User: An aspartate on a loop of this bacterial HMA domain-containing protein faces both chains of an antibody Fv. How does the starting design meet it and its surroundings?

Target: MKKMLYSIAYFVSVLVVMSCGKEVKTEKAIVKIPTSICGECANTIKTAVMKLDGIKNVDVNTDTKLAMIEFIPASVKVSEIEDAIVMSGYGANDKAANKEAFEKLPDCCRKEEK

Starting Fv: VH: QVQLVQSGAEVKKPGASVKVSCKASGYTFTDNRIHWVRQAPGQGLEYMGWISPRSGNTNYAQKFQGRVTMTRDTSISTVYMEVRRLRSDDTAVYYCATLSAETDVWGQGTLVTVSS VL: DIVMTQSPSSLSASVGDRVTITCRASQNVNDWLHWYQHEPGKAPKLLIYAASFLQGGVTSRFSGSGSGTDFTLTISTLQPEDFATYYCLQTKSLPYTFGGGTKVDIK

The two are predicted to dock like this:
């Protein structure tokens, strides 16, 4: 019984690898987030971007004021990622934050009016 | 133009204190933390810590905890870094910096020499 | 603290050579690894941020690669102005830490 379970588990692992042989092209983008200054800002931005289809990973660094986004370019464009960040109340590259969304941010994030 | 301008070189005796200023211009002062980095003669760059100009909050690397104090004066867009109980191995060039790709700005450096 | 180990500590190369410098982190720093050039008498200058992104105004002779713990800075065609010391910096976790530096001398 243990030998058969071990063999079955090995077979399943191999099959999963074979079925994942279809490569999905991903890219990384850096988005400048000039108004992000605290960890709460990072979570808001991550949550907003992760709602888009085709986002694989979002990593926000508030000290360097950058977001690294890994995405599937066939599914989502950088401009749509920027728009999601803007609609969450933060600037993104050359796009200004949505004013209404900015006003709803926590105090630590709202004092970055510019 | 974004700039960080530091106070001039200092010569101190062991046991004294030094306070280096770093004045920001060309950007909104409260938008970036100010980091301090030093380089002793013949050595690499050493990270010291940061201050948030917005809140006044600080974080010091463990090596400097208890000897270093960072403060700011938002009315003149200036941060200060003070090292107390100076030793000869505190001889270094001290830099303030934003450490941000959007705003990659360093002060010109302040040489602090600790000698008897 | 995350220890950043740079290799080599120094090297000599001729103008036109391809130069590679490596940086290894003691633990995962994701992509939050940056490369600085430091010339004597000047402030450090950012070359590459977030492992592989070229800073504005920096010549495309510089490139970066890697993620996680192993990172490489490449100078495709060394020029006389590239004589400097190069540092990696991780900004994943406080305290931030620099590598020990790589001094590049012209033969």
């Amino acid at each position: 019984m243990k030998k058969m379970l071990y063999s079955i588990a090995y077979f399943v692992s191999v099959l999963v690898v074979m079925s994942c042989g279809k490569e999905v092209k991903t890219e990384k983008a850096i988005v400048k987030i000039p108004t992000s200054i605290c960890g709460e800002c990072a979570n808001t931005i991550k949550t907003a971007v992760m709602k888009l289809d085709g986002i694989k990973n979002v990593d926000v660094n508030t000290d360097t004021k950058l977001a690294m986004i890994e995405f599937i370019p066939a599914s989502v464009k950088v401009s749509e990622i920027e728009d999601a960040i803007v609609m969450s109340g933060y600037g993104a590259n050359d796009k200004a934050a949505n004013k209404e969304a900015f006003e709803k941010l926590p105090d630590c994030c709202r004092k970055e009016e510019k | 133009q974004v700039q960080l301008v530091q106070s001039g070189a200092e010569v101190k005796k062991p046991g004294a204190s030094v306070k280096v200023s770093c004045k920001a211009s060309g950007y909104t002062f409260t938008d970036n933390r100010i980091h301090w980095v030093r380089q002793a003669p013949g050595q690499g760059l050493e990270y010291m810590g940061w201050i948030s100009p917005r809140s006044g909050n600080t974080n010091y690397a463990q090596k400097f905890q208890g000897r270093v104090t960072m403060t700011r004066d938002t009315s003149i867009s200036t941060v200060y870094m003070e090292v107390r109980r100076l030793r000869s191995d505190d001889t270094a060039v001290y830099y303030c910096a934003t450490l941000s790709a959007e705003t990659d700005v360093w002060g010109q450096g302040t040489l602090v020499t600790v000698s008897s | 603290d995350i220890v950043m180990t740079q290799s080599p500590s120094s090297l000599s190369a001729s103008v036109g050579d391809r130069v590679t410098i490596t940086c290894r982190a003691s633990q995962n720093v994701n992509d939050w690894l940056h490369w600085y050039q430091h010339e004597p008498g000047k402030a450090p200058k950012l070359l590459i941020y977030a492992a592989s992104f070229l800073q504005g105004g920096v010549t495309s002779r510089f490139s970066g690669s890697g993620s996680g713990t192993d990172f490489t800075l490449t100078i495709s065609t060394l020029q006389p102005e590239d004589f400097a010391t190069y540092y990696c910096l991780q900004t994943k976790s406080l305290p931030y830490t620099f590598g020990g530096g790589t001094k590049v001398d012209i033969k």

Model: With each chain numbered sequentially, that is target D63, which forms a salt bridge with heavy R33 and a hydrogen bond with light Y96. Nearby, light W32, Y49 and F53 cover a hydrophobic strand surface formed by target I30, L66 and M68. All structures here, and all verdicts on whether binding rises, falls or holds, are computed rather than measured. The best design so far serves as the template for each mutation.

User: Would heavy E102Y with light N30W and T91Y be worth keeping?

Model: No, predicted binding declines sharply. In the template, heavy E102 rests against target P34, light N30 hydrogen-bonds to target D59, and the light T91 backbone bonds to target N61. Three new aromatics may crowd the interface, but the design has no reliable pose to confirm that.

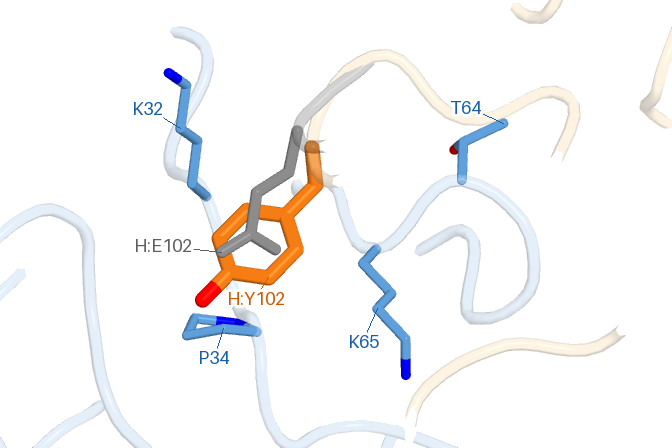
Heavy E102Y laid onto the template's pose, with the old side chain gray, the new one orange, and target K32, P34, T64 and K65 blue. Throughout, dashed lines are the polar contacts of just the one model drawn; only those that persist from model to model count as bonds in the text.

User: What's the likely effect of heavy T30S and N32S with light A50H?

Model: Likely a large loss in binding. The original residues only graze the target: heavy T30 at E112, heavy N32 at K65, and light A50 at I30 and M68. Histidine may be too bulky there, but the new pose is uncertain and no mutation is isolated.

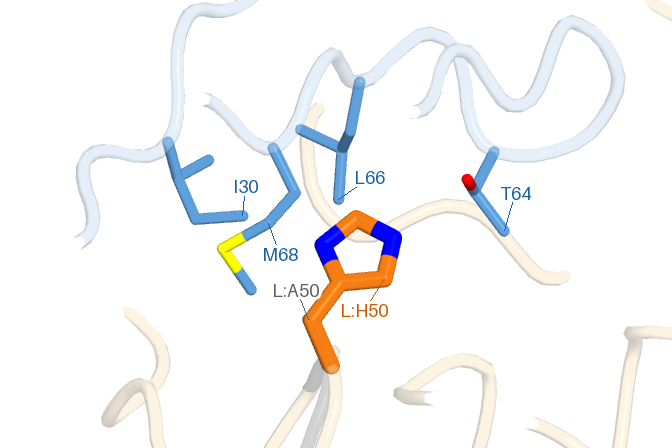
Light A50H laid onto the template's pose, with target I30, T64, L66 and M68.

User: Is binding lower or higher after light F53L?

Model: Much lower, as predicted. This CDR-L2 phenylalanine lies against target I30 and M68, and with leucine the Fv cannot be placed confidently. Both are hydrophobic, so the ring's shape or reach probably matters.

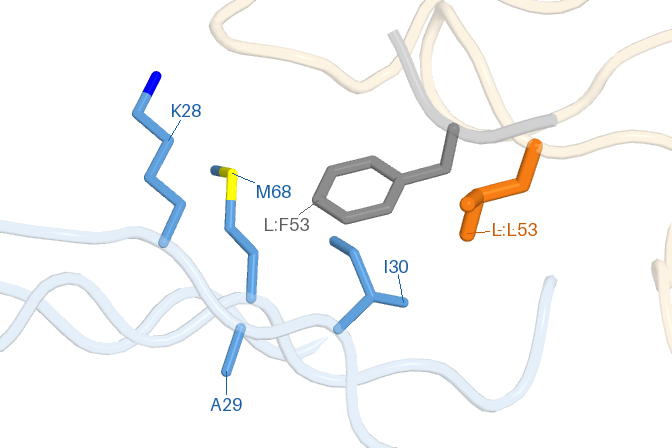
Light F53L with target K28, A29, I30 and M68.

User: Is binding worse or better with light D31S?

Model: Worse, by prediction. The CDR-L1 aspartate forms a salt bridge with target K28 and touches target M68. Serine may be too short to reach this surface, though its contacts remain unresolved.

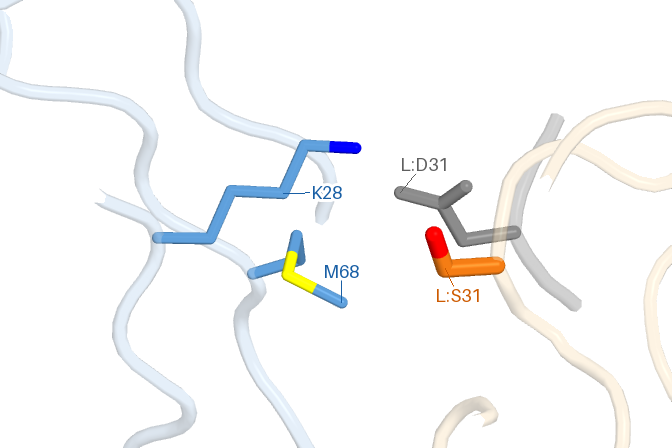
Light D31S with target K28 and M68.

User: Describe the change in predicted affinity from heavy N32D with light F53L.

Model: Predicted affinity falls steeply, and no dependable pose emerges. Heavy N32 only brushes target K65. An aspartate might attract that lysine, but any benefit apparently fails to offset removing the light F53 ring, which is damaging alone.

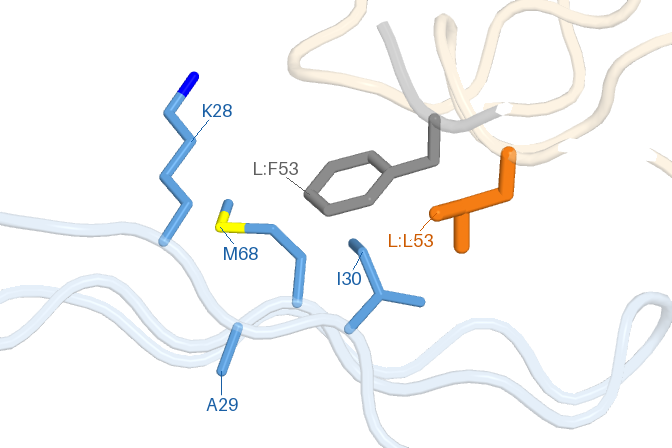
Light F53L, one of the paired mutations, with target K28, A29, I30 and M68.

User: Would light D31W and W32Y be worth adopting?

Model: No, modelled binding declines greatly. Light W32 hydrogen-bonds to target D59 and spreads across target N61, L66 and M68. Tyrosine may cover less of that area, or the new tryptophan next door may not fit; without a trustworthy pose, both remain possible.

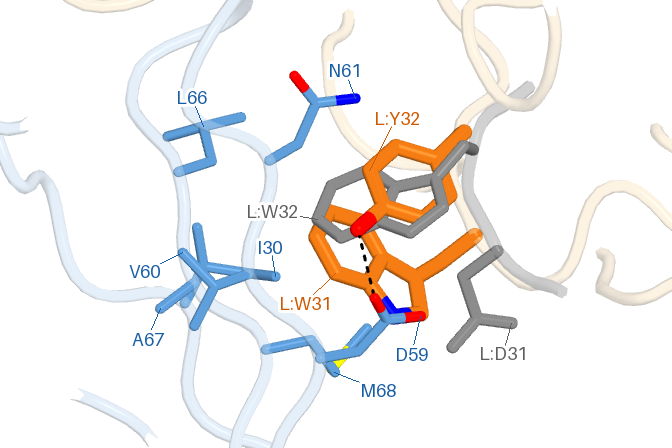
Light D31W and W32Y with target I30, D59, N61, L66 and M68.

User: What's the likely effect of light L94Q?

Model: Likely a gain in binding, so this becomes the template. The CDR-L3 leucine has no steady contact, whereas glutamine touches and hydrogen-bonds to target D63, plausibly because its amide suits a carboxylate. The pose also shifts: light W32 gains target A67, while heavy S100 loses packing against target T64 and light Y49 against target L66.

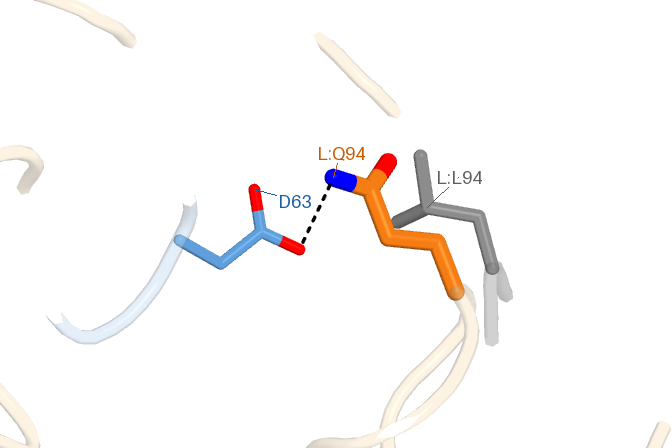
Light L94Q with target D63.

User: Is binding lower or higher after light W32F and K92D?

Model: Far lower in the prediction, with no reliable pose. Phenylalanine lacks the ring NH that light W32 offers target D59. Light K92 only skims target N61, but an aspartate there adds negative charge near an acidic patch. Either could be responsible.

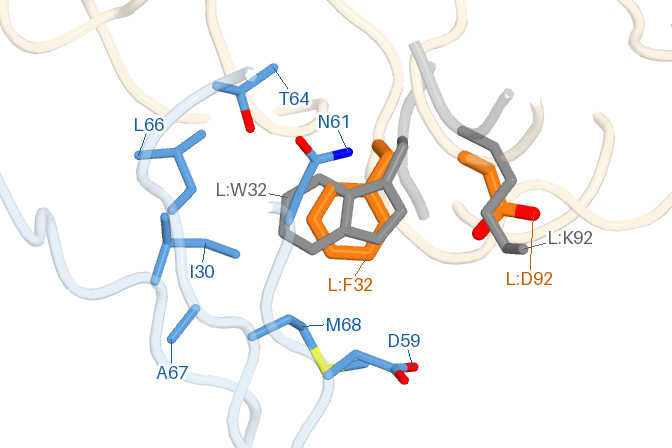
Light W32F and K92D with target I30, D59, N61, L66 and M68.

User: Is binding worse or better with light N30D?

Model: It is predicted to be much worse. The asparagine's hydrogen bond to target D59 gives way to two neighboring negative charges, which presumably repel. The pose shifts, and light W32 loses target A67, although the heavy chain gains contacts with target P34, T64 and R110.

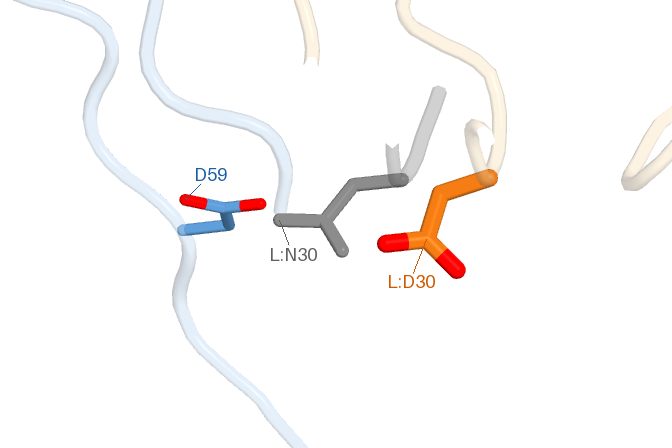
Light N30D with target D59.

User: How does predicted affinity change with heavy N57G and A101V plus light N30D?

Model: Predicted affinity rises, and all three enter the template. Heavy A101 has no steady contact, but valine at this CDR-H3 position packs against target L66 and makes a backbone-to-backbone hydrogen bond with target T64. In the shifted pose, heavy H35 bonds to target D63, while light W32 and Y49 lose target I30.

Heavy position 57 makes no steady contact either way, and light D30 still sits near target D59. The valine is a plausible source of the gain, though it is not isolated.

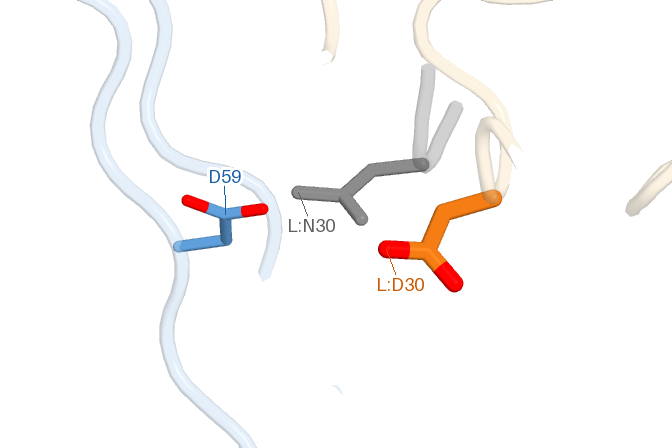
Light N30D, one of the three mutations, with target D59.

User: Would heavy R33K be worth keeping?

Model: No, computed binding declines. Lysine preserves the salt bridge to target D63 and adds a hydrogen bond to target T62, but heavy H35 loses its bond to that aspartate. Arginine may organize this polar cluster better.

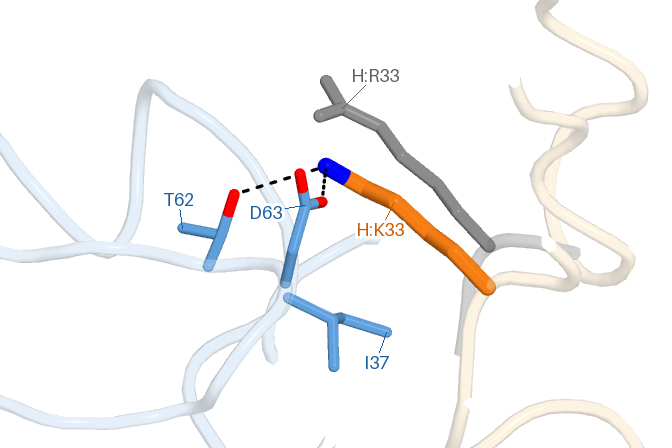
Heavy R33K with target I37, T62 and D63.

User: What's the likely effect of heavy S55D with light D31Q?

Model: Likely a gain, and both carry forward. Light Q31 gives up the salt bridge to target K28 but keeps target M68 and reaches target I30. Light W32 regains target I30 and A67 while losing target N61. Reach may matter more than charge at light position 31, although heavy S55D, without steady contacts before or after, could contribute.

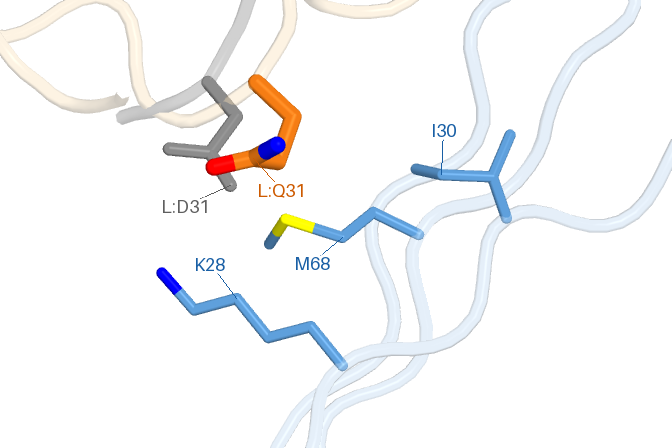
Light D31Q with target K28, I30 and M68.

User: Is binding lower or higher after heavy D31N with light T91V and K92I?

Model: Much lower, according to the prediction. Heavy N31 and light V91 retain their backbone bonds to target K65 and N61, respectively. However, light K92 forms a salt bridge with target D59 in this template, and isoleucine makes no steady contact. That loss is one suspect; heavy H35 also releases target D63, and light Q31 and W32 leave target I30.

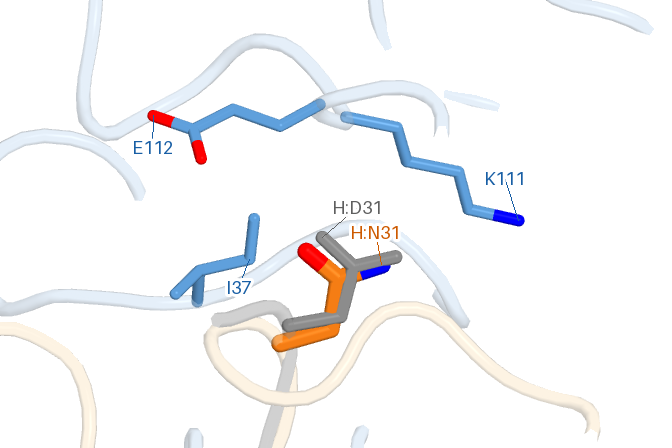
Heavy D31N with target I37, K111 and E112.

User: Is binding worse or better with heavy H35D plus light D30Y and Y49W?

Model: Expected binding is far worse. Heavy H35 hydrogen-bonds to target D63, which an aspartate would probably repel. Larger rings also replace light D30, against target M68, and light Y49, against target K32 and L66. The new pose is too uncertain to separate these effects.

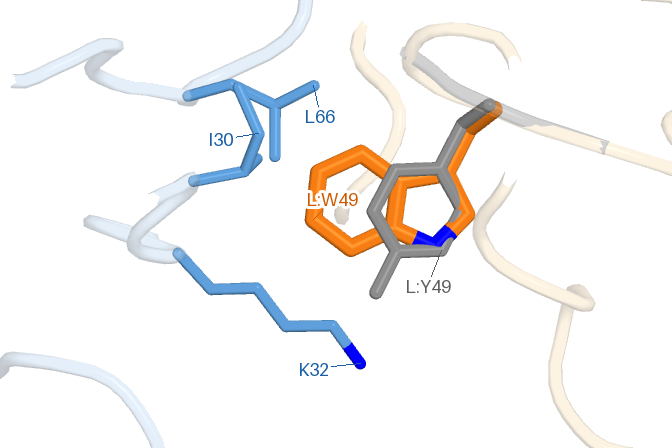
Light Y49W laid onto the template's pose, with target I30, K32 and L66.

User: Describe the change in predicted affinity from heavy S100M.

Model: Predicted affinity holds about steady, so the template keeps serine. That residue lightly touches target D63, T64 and K65, whereas methionine settles against the lysine. The extra packing brings no evident benefit.

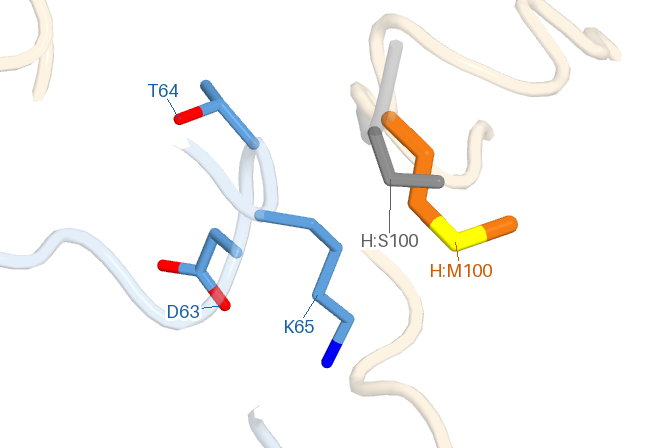
Heavy S100M with target D63, T64 and K65.

User: Would heavy D104N be worth adopting?

Model: Yes, predicted binding improves, and it joins the template. Neither residue at this CDR-H3 position steadily contacts the target. Elsewhere, heavy D31 gains a salt bridge to target K111, and target D63 gains packing from heavy R33 and a backbone bond with heavy S100. Removing the charge may act indirectly, but the contacts do not show how.

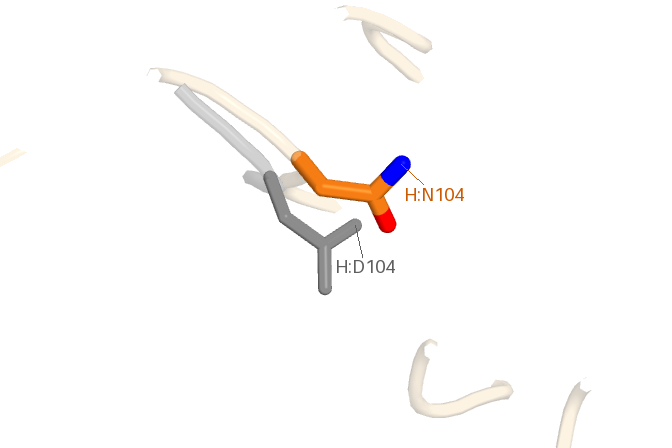
Heavy D104N, with no target residue close enough to draw.

User: Which design is best overall?

Model: This last one, predicted to bind far better than the start, with a confidently modelled interface. It carries heavy S55D, N57G, A101V and D104N with light N30D, D31Q and L94Q.

Final Fv: VH: QVQLVQSGAEVKKPGASVKVSCKASGYTFTDNRIHWVRQAPGQGLEYMGWISPRDGGTNYAQKFQGRVTMTRDTSISTVYMEVRRLRSDDTAVYYCATLSVETNVWGQGTLVTVSS VL: DIVMTQSPSSLSASVGDRVTITCRASQNVDQWLHWYQHEPGKAPKLLIYAASFLQGGVTSRFSGSGSGTDFTLTISTLQPEDFATYYCLQTKSQPYTFGGGTKVDIK

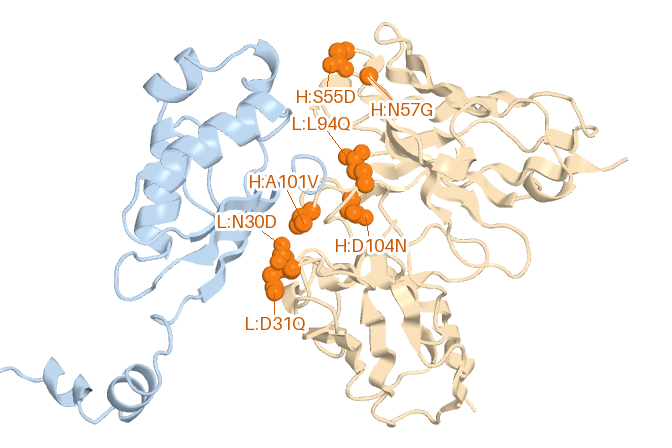
The final complex, with the target pale blue, the binder pale orange and side chains that differ from the start as orange spheres.

User: What does this target want from a binder?

Model: The predictions favor positive charge and hydrogen-bond donors around target D63, supplied by heavy R33, heavy H35 and light Y96. Glutamine at light 94 helps when introduced, although its contact is absent from the final interface. Heavy S100 and V101 hold the same target loop through backbone bonds.

Over target I30, L66 and M68, they favor aromatics at light W32, Y49 and F53, supported by small light A50, longer light Q31 and hydrophobic heavy V101. Target D59 suits the NH of light W32 and the positive charge of light K92.

They disfavor leucine at light 53, serine at light 31 and lysine at heavy 33, and both designs replacing light W32 fare badly, though each carries another mutation. Acids facing target D59 or D63 look risky: light D30 is harmful alone and survives only alongside other mutations.